Side-chain changes in a minibinder against ribosomal silencing factor RsfS

The starting design was a 92-residue minibinder modelled against RsfS, a ribosomal silencing factor from Flavobacteriales. Its first helix lay across the target's strands, while its own strands met a helical stretch and several loops.

Target sequence: MVREVVNSEILLDNIINSIQEVKADDVCTIDLRNIDNNFCSYFVICNGTSNVHVNSIVGSIQKKISKKLREKPFNTEGESNGEWVLIDYVDIIVHVFQKKMRDYYNLEELWGDASIKKISSKINNEKIKK

Starting binder sequence: PPKLLKELKLPEEIAKLLASNFSPYAEIAKLIGKDAKAAEKPDIYGVFIVKLKNGKLRVRVIASDNYLYVYEVENLEEVEEVVEEVEEKLKQ

Computed backbone of the complex, before any changes:
């Protein structure tokens, strides 16, 4: 069975932009494409300041991706606690943490055998798109 | 011998979601020439193996204790030893 997904680079860009729009600037991507037997192309990691903020970020991502790309997550887990929410878009898995939990789990180190990129570009990249 | 790099307790729902994206051990056992039926391991939720540039393998195992175990091994056959070590940890 072949899963049909939107172009992963388009999805990635829109996820990053949606995170930046809600002022979650500490965004990191883990590129898994060069790993044999990978189960997805990218992790996207960001954080919020509280469980409420984390869930707001999650909701904003899902809303924007649904509106712009007509894509819904395959699965979402962790929303009840708001400490680590995982949004599974099949080819991209988004990790939204509270800051303390991000530091504790340190997925960047845990997946350090992959290529990691910190996203330093700011909100201005998306002001033009409608 | 397998080298344990990290053990990390995960929230249960996160462990289940990540493990659902990993390979079941039976699929790994088939790759190393084991009888998949004889290699059933219900306490091993998923295995994800990455081949490193130096030829070694990084083995990630999520188990029924909701831990993520990360090992480094020299070859695919050592993955059986990893799973056995994890199973021993589950008895503790």
């Amino acid at each position: 069975m072949v899963r049909e997904v939107v172009n992963s680079e388009i999805l990635l860009d829109n996820i990053i932009n949606s995170i930046q729009e809600v002022k979650a600037d500490d965004v990191c991507t883990i590129d898994l494409r060069n790993i044999d037997n990978n189960f997805c192309s990218y992790f996207v990691i960001c954080n919020g300041t509280s469980n409420v903020h984390v869930n707001s970020i999650v909701g904003s991502i899902q809303k924007k991706i649904s509106k712009k790309l007509r894509e819904k997550p395959f699965n979402t887990e962790g929303e009840s606690n708001g400490e680590w929410v995982l949004i599974d878009y099949v080819d991209i898995i988004v990790h939204v943490f509270q800051k303390k939990m991000r530091d504790y789990y340190n997925l960047e180190e845990l997946w350090g055998d992959a290529s990691i990129k910190k996203i330093s570009s700011k909100i201005n990249n998306e002001k033009i798109k409608k | 011998p397998p080298k344990l790099l990290k053990e990390l307790k995960l929230p249960e729902e996160i462990a289940k979601l990540l493990a659902s994206n990993f390979s079941p051990y039976a699929e790994i056992a088939k790759l190393i020439g084991k009888d998949a039926k004889a290699a059933e391991k219900p306490d091993i939720y998923g295995v994800f193996i990455v081949k490193l540039k130096n030829g070694k393998l990084r083995v990630r195992v999520i188990a029924s204790d909701n831990y993520l175990y990360v090992y480094e091994v020299e070859n695919l056959e050592e993955v059986e030893e990893v799973v056995e070590e994890v199973e021993e940890k589950l008895k503790q």

The interface was largely hydrophobic and included the target's Phe39, Trp84, Leu86, Tyr105 and Trp111. All structures and effects on binding here were computed from a model's assessment of the interface, and none was measured. Each trial was built on and compared with the best design so far, called the reference.

Trial 1 put lysine in place of Leu8, which sat in the binder's first strand against target Tyr104 and Tyr105. The mutation was predicted to strengthen binding and was kept. Lys8 hydrogen-bonded to the backbone of target Tyr104 and lay against Tyr105 and Leu110. A long, flexible side chain probably fitted along these rings better than branched leucine, whether or not the hydrogen bond added much.

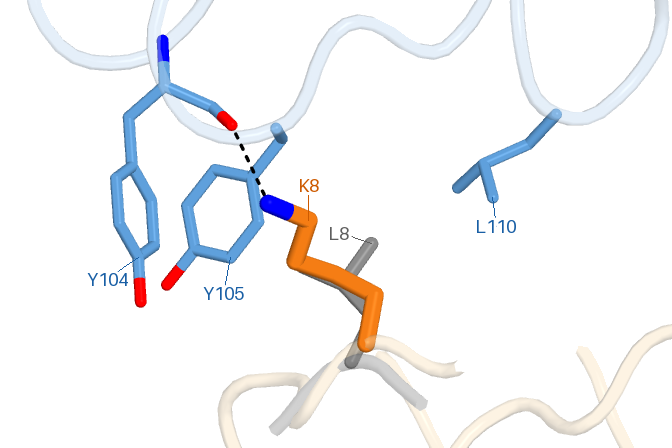
Lysine (orange) in place of binder Leu8 (gray), with target Tyr104, Tyr105 and Leu110 in blue. In every panel, a dashed line is a polar contact in that particular model; the text counts only contacts that most of the models share.

Trial 2 used valine in place of Leu52, a residue in the binder's second strand that only grazed target Asp113. It scored below the reference and was dropped. Valine actually made fuller contact with Asp113, so the contacts did not explain the loss.

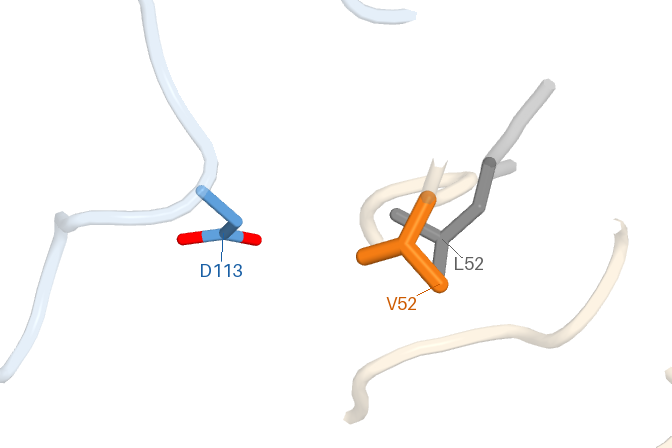
Valine in place of binder Leu52, beside target Asp113.

Trial 3 combined glutamate in place of Ser23 with phenylalanine in place of Arg60. Ser23, in a binder loop, had no consistent partner. Arg60, on the third strand, hydrogen-bonded to the backbone of target Leu110, leaned on Trp111 and formed a salt bridge with Asp113. The pair underperformed in silico, and the binder could not be placed with confidence. Losing arginine's polar interactions was a plausible cause, though the glutamate may have contributed.

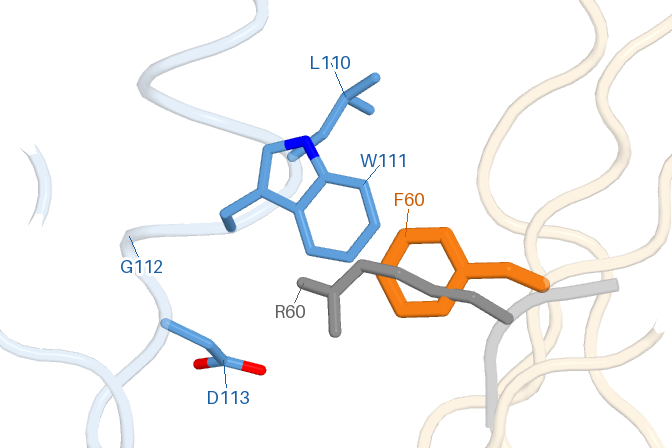
Phenylalanine in place of binder Arg60, with target Leu110, Trp111 and Asp113.

Trial 4 placed alanine at two binder positions, in place of Leu17 in the first helix and Val50 in the second strand. The leucine had touched target Asn75, Glu77 and Leu86, and the valine target Ile35. This design scored far above the reference, and both mutations were carried forward. Ala17 still reached target Glu77 and Leu86, and Ala50 still met Ile35. Smaller side chains may have let the surfaces settle together more comfortably, but neither mutation was tested alone.

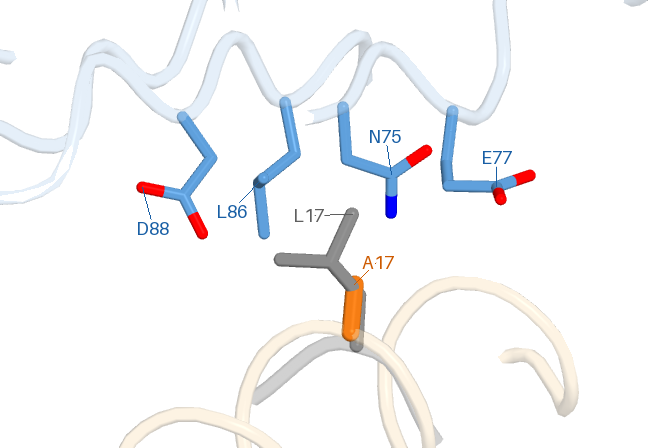
Alanine in place of binder Leu17, with target Asn75, Glu77, Leu86 and Asp88.

Trial 5 tested alanine in place of binder Arg60, which still engaged target Leu110, Trp111 and Asp113. The mutation was predicted to be deleterious, so arginine stayed. Ala60 merely brushed Leu110. Contacts rearranged elsewhere, including new hydrogen bonds from binder Lys6 and Lys9 to target Tyr105, but these apparently could not make up for arginine's reach, charge and hydrogen bonding.

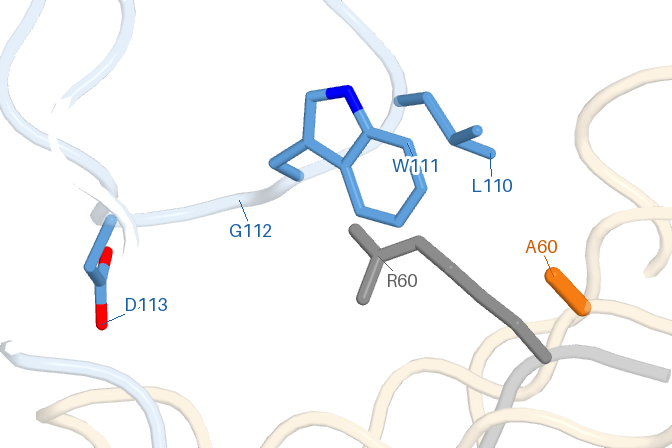
Alanine in place of binder Arg60, with target Leu110, Trp111 and Asp113.

Trial 6 changed the binder's first helix, with histidine in place of Glu13 and leucine in place of Ile14. Both original residues touched target Glu77, and Ile14 also rested on Trp84 and Leu86. The combination was predicted to weaken binding and was set aside. Leu14 kept the same partners, but His13 hardly reached Glu77, and binder Lys8 stopped resting on target Tyr104. The altered shapes may have loosened the fit, with either mutation possibly responsible.

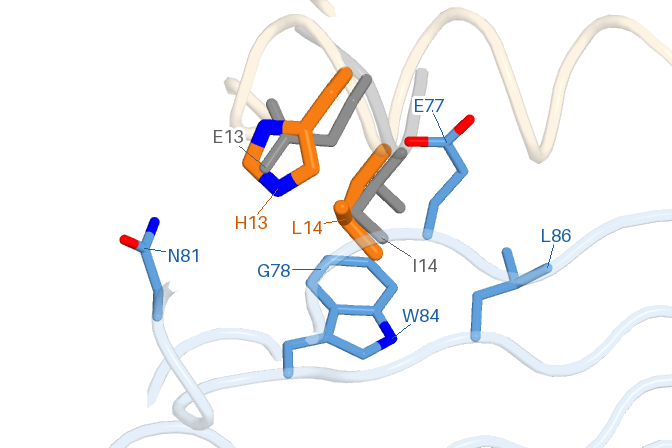
Histidine and leucine in place of binder Glu13 and Ile14, near target Glu77, Trp84 and Leu86.

Trial 7 put glutamine in place of Phe48, which projected from the binder's second strand onto target Phe39 and Trp111. It outperformed the reference in silico and was adopted. Gln48 contacted target Ile35 and Phe39 and hydrogen-bonded to Trp111. Aromatic neighbours do not always call for another ring: a slimmer side chain probably suited the space, and the hydrogen bond need not have been the cause.

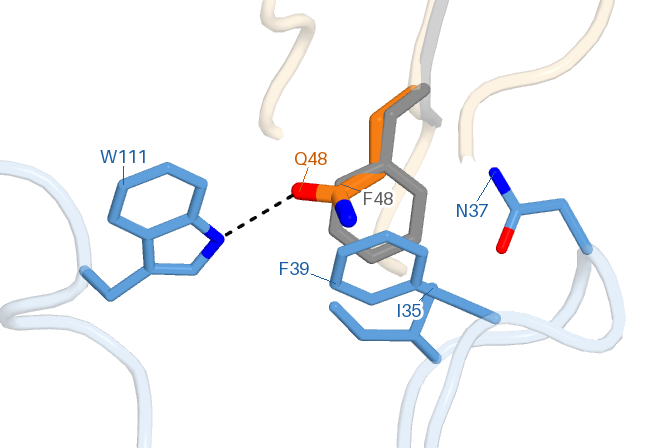
Glutamine in place of binder Phe48, with target Ile35, Phe39 and Trp111.

Trial 8 paired arginine in place of Ser20, a binder helix residue in marginal contact with target Asp88, with tryptophan in place of Gln48, which met target Ile35, Phe39 and Trp111. The variant scored below the reference and was discarded. Arg20 found no lasting partner. Trp48 lay against target Leu32, Phe43 and Trp111 without the hydrogen bond, and binder Phe22 lost touch with target Phe39. Crowding by the large ring seemed likely, although its effect was not isolated.

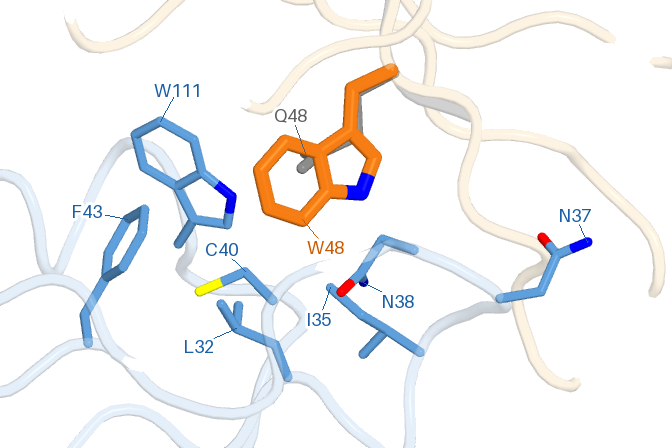
Tryptophan in place of binder Gln48, with target Leu32, Ile35, Phe43 and Trp111.

Trial 9 tried isoleucine in place of binder Gln48, the hydrogen-bond partner of target Trp111. This was predicted to be neutral, and glutamine remained. Ile48 nestled against target Ile35, Asn37 and Phe39. That a nonpolar side chain did about as well suggested that moderate size mattered more here than the hydrogen bond.

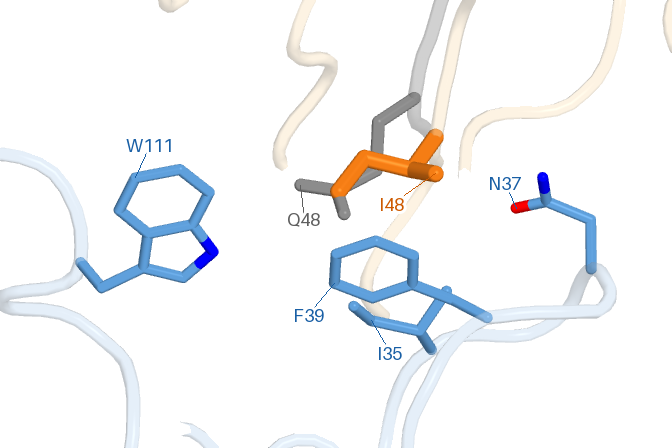
Isoleucine in place of binder Gln48, with target Ile35, Asn37, Phe39 and Trp111.

Trial 10 introduced methionine in place of binder Lys8, which lay along target Tyr104 and Tyr105 and bonded to the Tyr104 backbone. It scored level with the reference, which kept its lysine. Methionine retained contact with both tyrosines without the hydrogen bond, consistent with a preference for a long, unbranched chain regardless of charge.

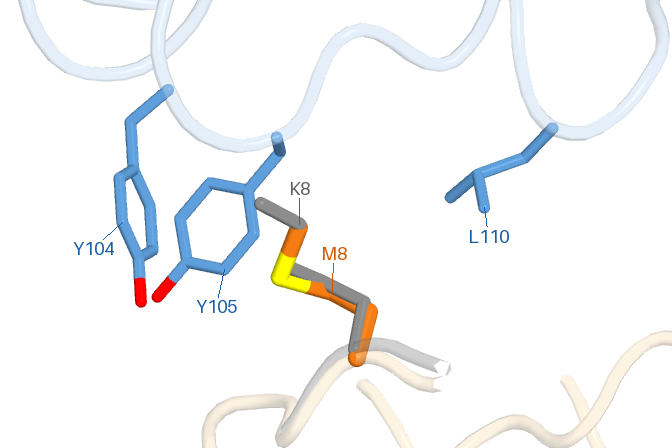
Methionine in place of binder Lys8, with target Tyr104, Tyr105 and Leu110.

Trial 11 brought phenylalanine in place of Leu10 and arginine in place of Asn21. Leu10, in a binder loop, touched target Trp84 and Tyr105. Asn21, in the first helix, touched target Phe39 and Ile93 and hydrogen-bonded to Asp88. Together the mutations were predicted to be beneficial, and both entered the reference. Phe10 added contact with target Leu110. Arg21 formed a salt bridge with target Asp88 and hydrogen-bonded to the backbones of Phe39 and Val90, while still touching Ile93. Broader hydrophobic coverage, the richer polar network or both could have accounted for the gain.

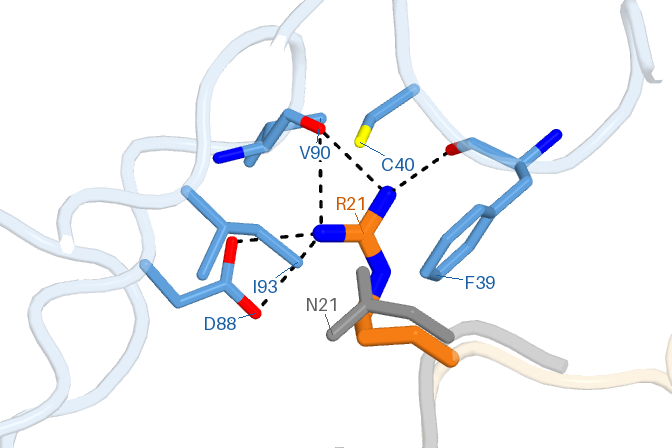
Arginine in place of binder Asn21, with target Phe39, Asp88, Val90 and Ile93.

Trial 12 reversed two binder charges, with arginine in place of Glu13, next to target Glu77, and glutamate in place of Arg60, the salt-bridge partner of target Asp113. The design underperformed in silico and was not retained. Arg13 only skimmed Glu77. Glu60 hydrogen-bonded to target Trp111 but lost the salt bridge, while binder Arg58 took over the bond to the target's Leu110 backbone. An acid near Asp113 was probably unfavorable, though Arg13 could have shared the blame.

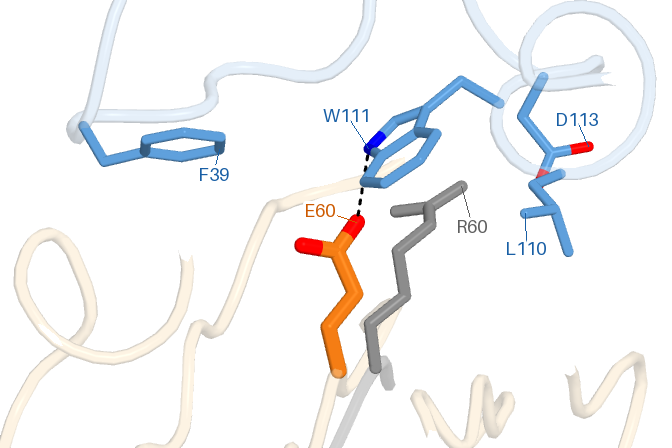
Glutamate in place of binder Arg60, with target Phe39, Leu110, Trp111 and Asp113.

Trial 13 set tryptophan in place of binder Arg21 and phenylalanine in place of Gln48. The arginine had bonded to target Phe39, Asp88 and Val90, and the glutamine to target Asp36 and Trp111. Binding was predicted to weaken sharply, and neither mutation was kept. Both rings found hydrophobic partners, and Trp21 hydrogen-bonded to Asp88, but the salt bridge and the other bonds disappeared. So did a backbone hydrogen bond between binder Lys51 and target Ile35. The added bulk may have disturbed the fit as well as displacing polar groups.

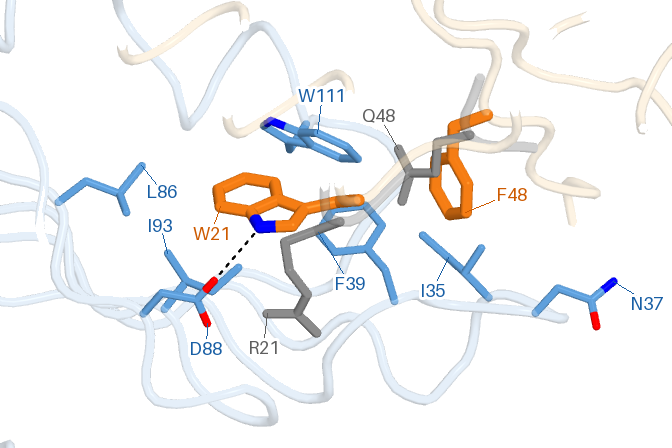
Tryptophan and phenylalanine in place of binder Arg21 and Gln48, with target Ile35, Phe39, Asp88 and Trp111.

Trial 14 put arginine in place of both Leu18, a binder helix residue resting on target Leu86, and Phe22, a loop residue against target Phe39 and Trp111. The variant scored far below the reference and was rejected. No reliable bound arrangement emerged, so new contacts could not be read. Burying charges against this hydrophobic surface was presumably costly.

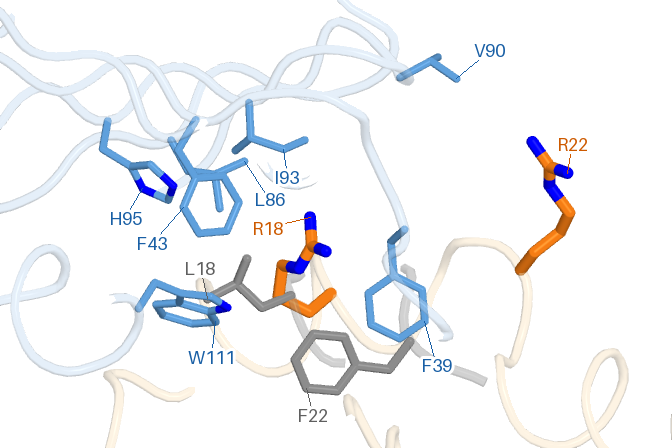
Arginine in place of binder Leu18 and Phe22, with target Phe39, Leu86 and Trp111.

Trial 15 used methionine in place of Pro11, which sat in a binder loop against target Trp84 and Tyr105. It was predicted to be strongly deleterious, and proline stayed. Met11 kept only Trp84, and the binder shifted, its Glu13, Lys51 and Leu68 losing interactions with target Glu77, Ile35 and Leu110, respectively. Proline's compact, rigid ring probably held the loop in a shape that positioned the wider interface.

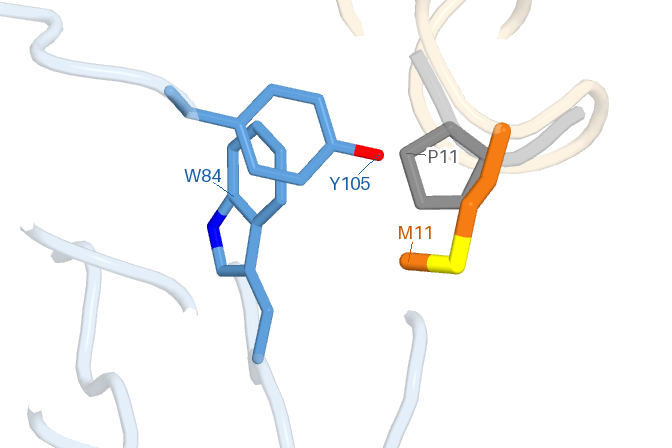
Methionine in place of binder Pro11, with target Trp84 and Tyr105.

Trial 16 combined isoleucine in place of binder Phe22, which touched target Phe39 and Trp111, with lysine in place of binder Arg60, which engaged target Leu110, Trp111 and Asp113. The pair underperformed by a wide margin in silico and was dropped. Ile22 no longer reached Trp111. Lys60 preserved the salt bridge but not the bond to the Leu110 backbone, and binder Lys51 lost its bond to target Ile35. Conserving hydrophobicity and charge was apparently not enough, though the two effects could not be separated.

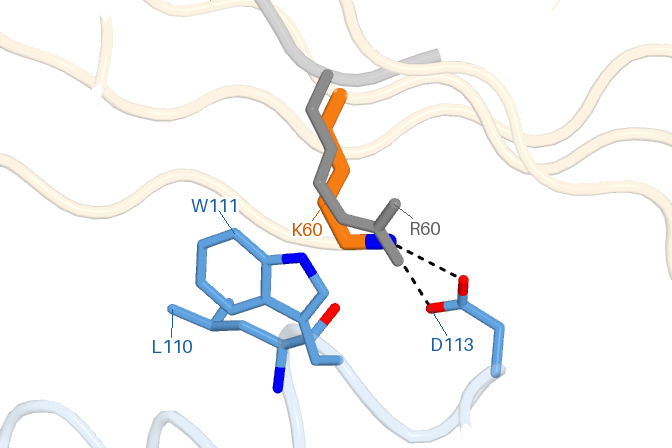
Lysine in place of binder Arg60, with target Leu110, Trp111 and Asp113.

Trial 17 tested asparagine in place of Lys6 and lysine in place of Ile49, on the binder's first and second strands. Lys6 had formed a salt bridge with target Glu109 and touched Leu110, while Ile49 lightly brushed target Ile35 and Asp36. Predicted binding was essentially unchanged, so the reference stood. Asn6 kept only Leu110, whereas Lys49 gained a salt bridge and a backbone hydrogen bond with Asp36. Binder Lys51 lost its bond to Ile35. Gains and losses may have cancelled.

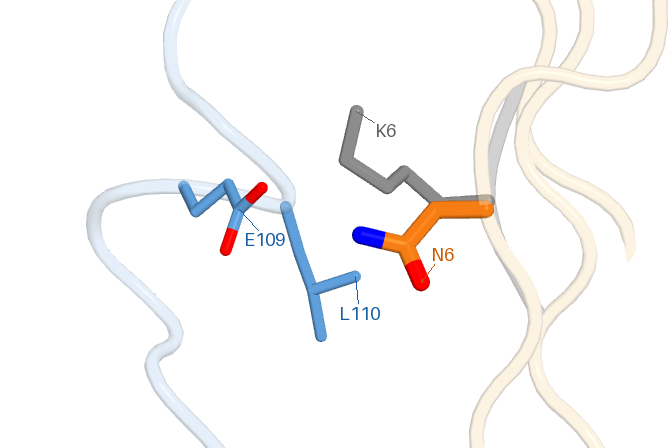
Asparagine in place of binder Lys6, with target Glu109 and Leu110.

Trial 18 put leucine in place of both binder Lys6, paired with target Glu109, and Lys51, whose backbone in the second strand bonded to target Ile35. The result was predicted to be neutral, and both lysines were retained. Leu6 touched target Glu109 and Leu110 without a salt bridge, and Leu51 scarcely met Ile35. Neither lost polar interaction therefore seemed essential.

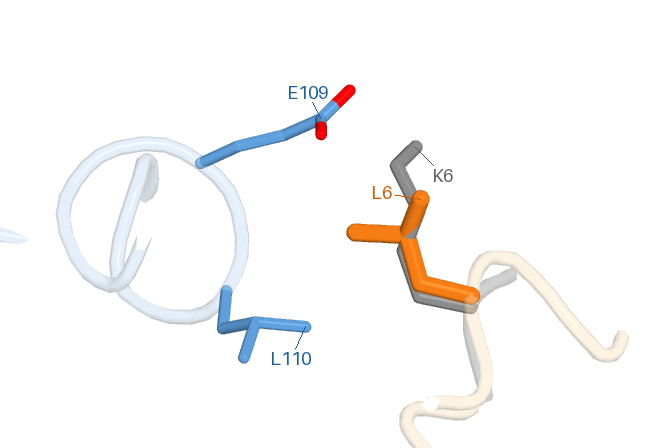
Leucine in place of binder Lys6, with target Glu109 and Leu110.

The best design overall came from trial 11. It carried Lys8, Phe10, Ala17, Arg21, Gln48 and Ala50, scored far above the start and had a confidently predicted interface.

Final binder sequence: PPKLLKEKKFPEEIAKALASRFSPYAEIAKLIGKDAKAAEKPDIYGVQIAKLKNGKLRVRVIASDNYLYVYEVENLEEVEEVVEEVEEKLKQ

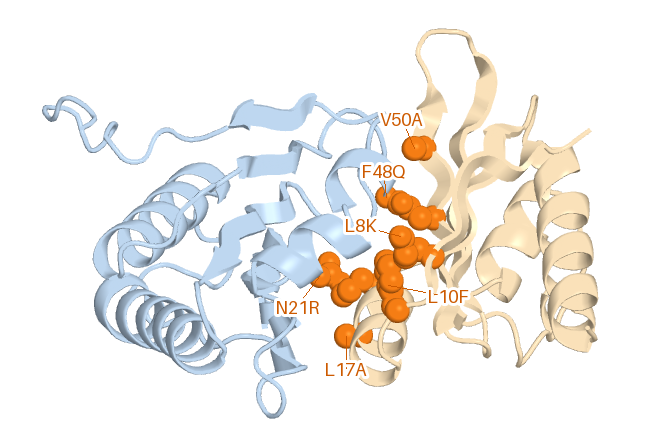
The final complex, with the target in pale blue, the binder in pale orange and side chains that differ from the start as orange spheres.

Taken together, the predictions favored a closely fitted hydrophobic surface supported by well-placed arginines. Binder Phe10 and Pro11 covered target Trp84 and Tyr105, binder Ile14 and Leu18 covered target Leu86, and binder Phe22 spanned target Phe39 and Trp111. Arginines at binder positions 21 and 60 each joined a target aspartate, Asp88 and Asp113 respectively, while also bonding to the target backbone. Among these residues, Pro11 and Arg60 had the support of single mutations, whereas the evidence for the rest came from pairs.

Elsewhere on the binder, the predictions favored a long, unbranched side chain at 8, a medium-sized one such as glutamine or isoleucine at 48, and alanines at 17 and 50, judged together. Positions 6, 49 and 51 appeared tolerant in the combinations tried. The changes to avoid were aromatic bulk at 48, valine at 52, the histidine and leucine pair at 13 and 14, charges at 18 and 22 together, and giving up Pro11 or Arg60.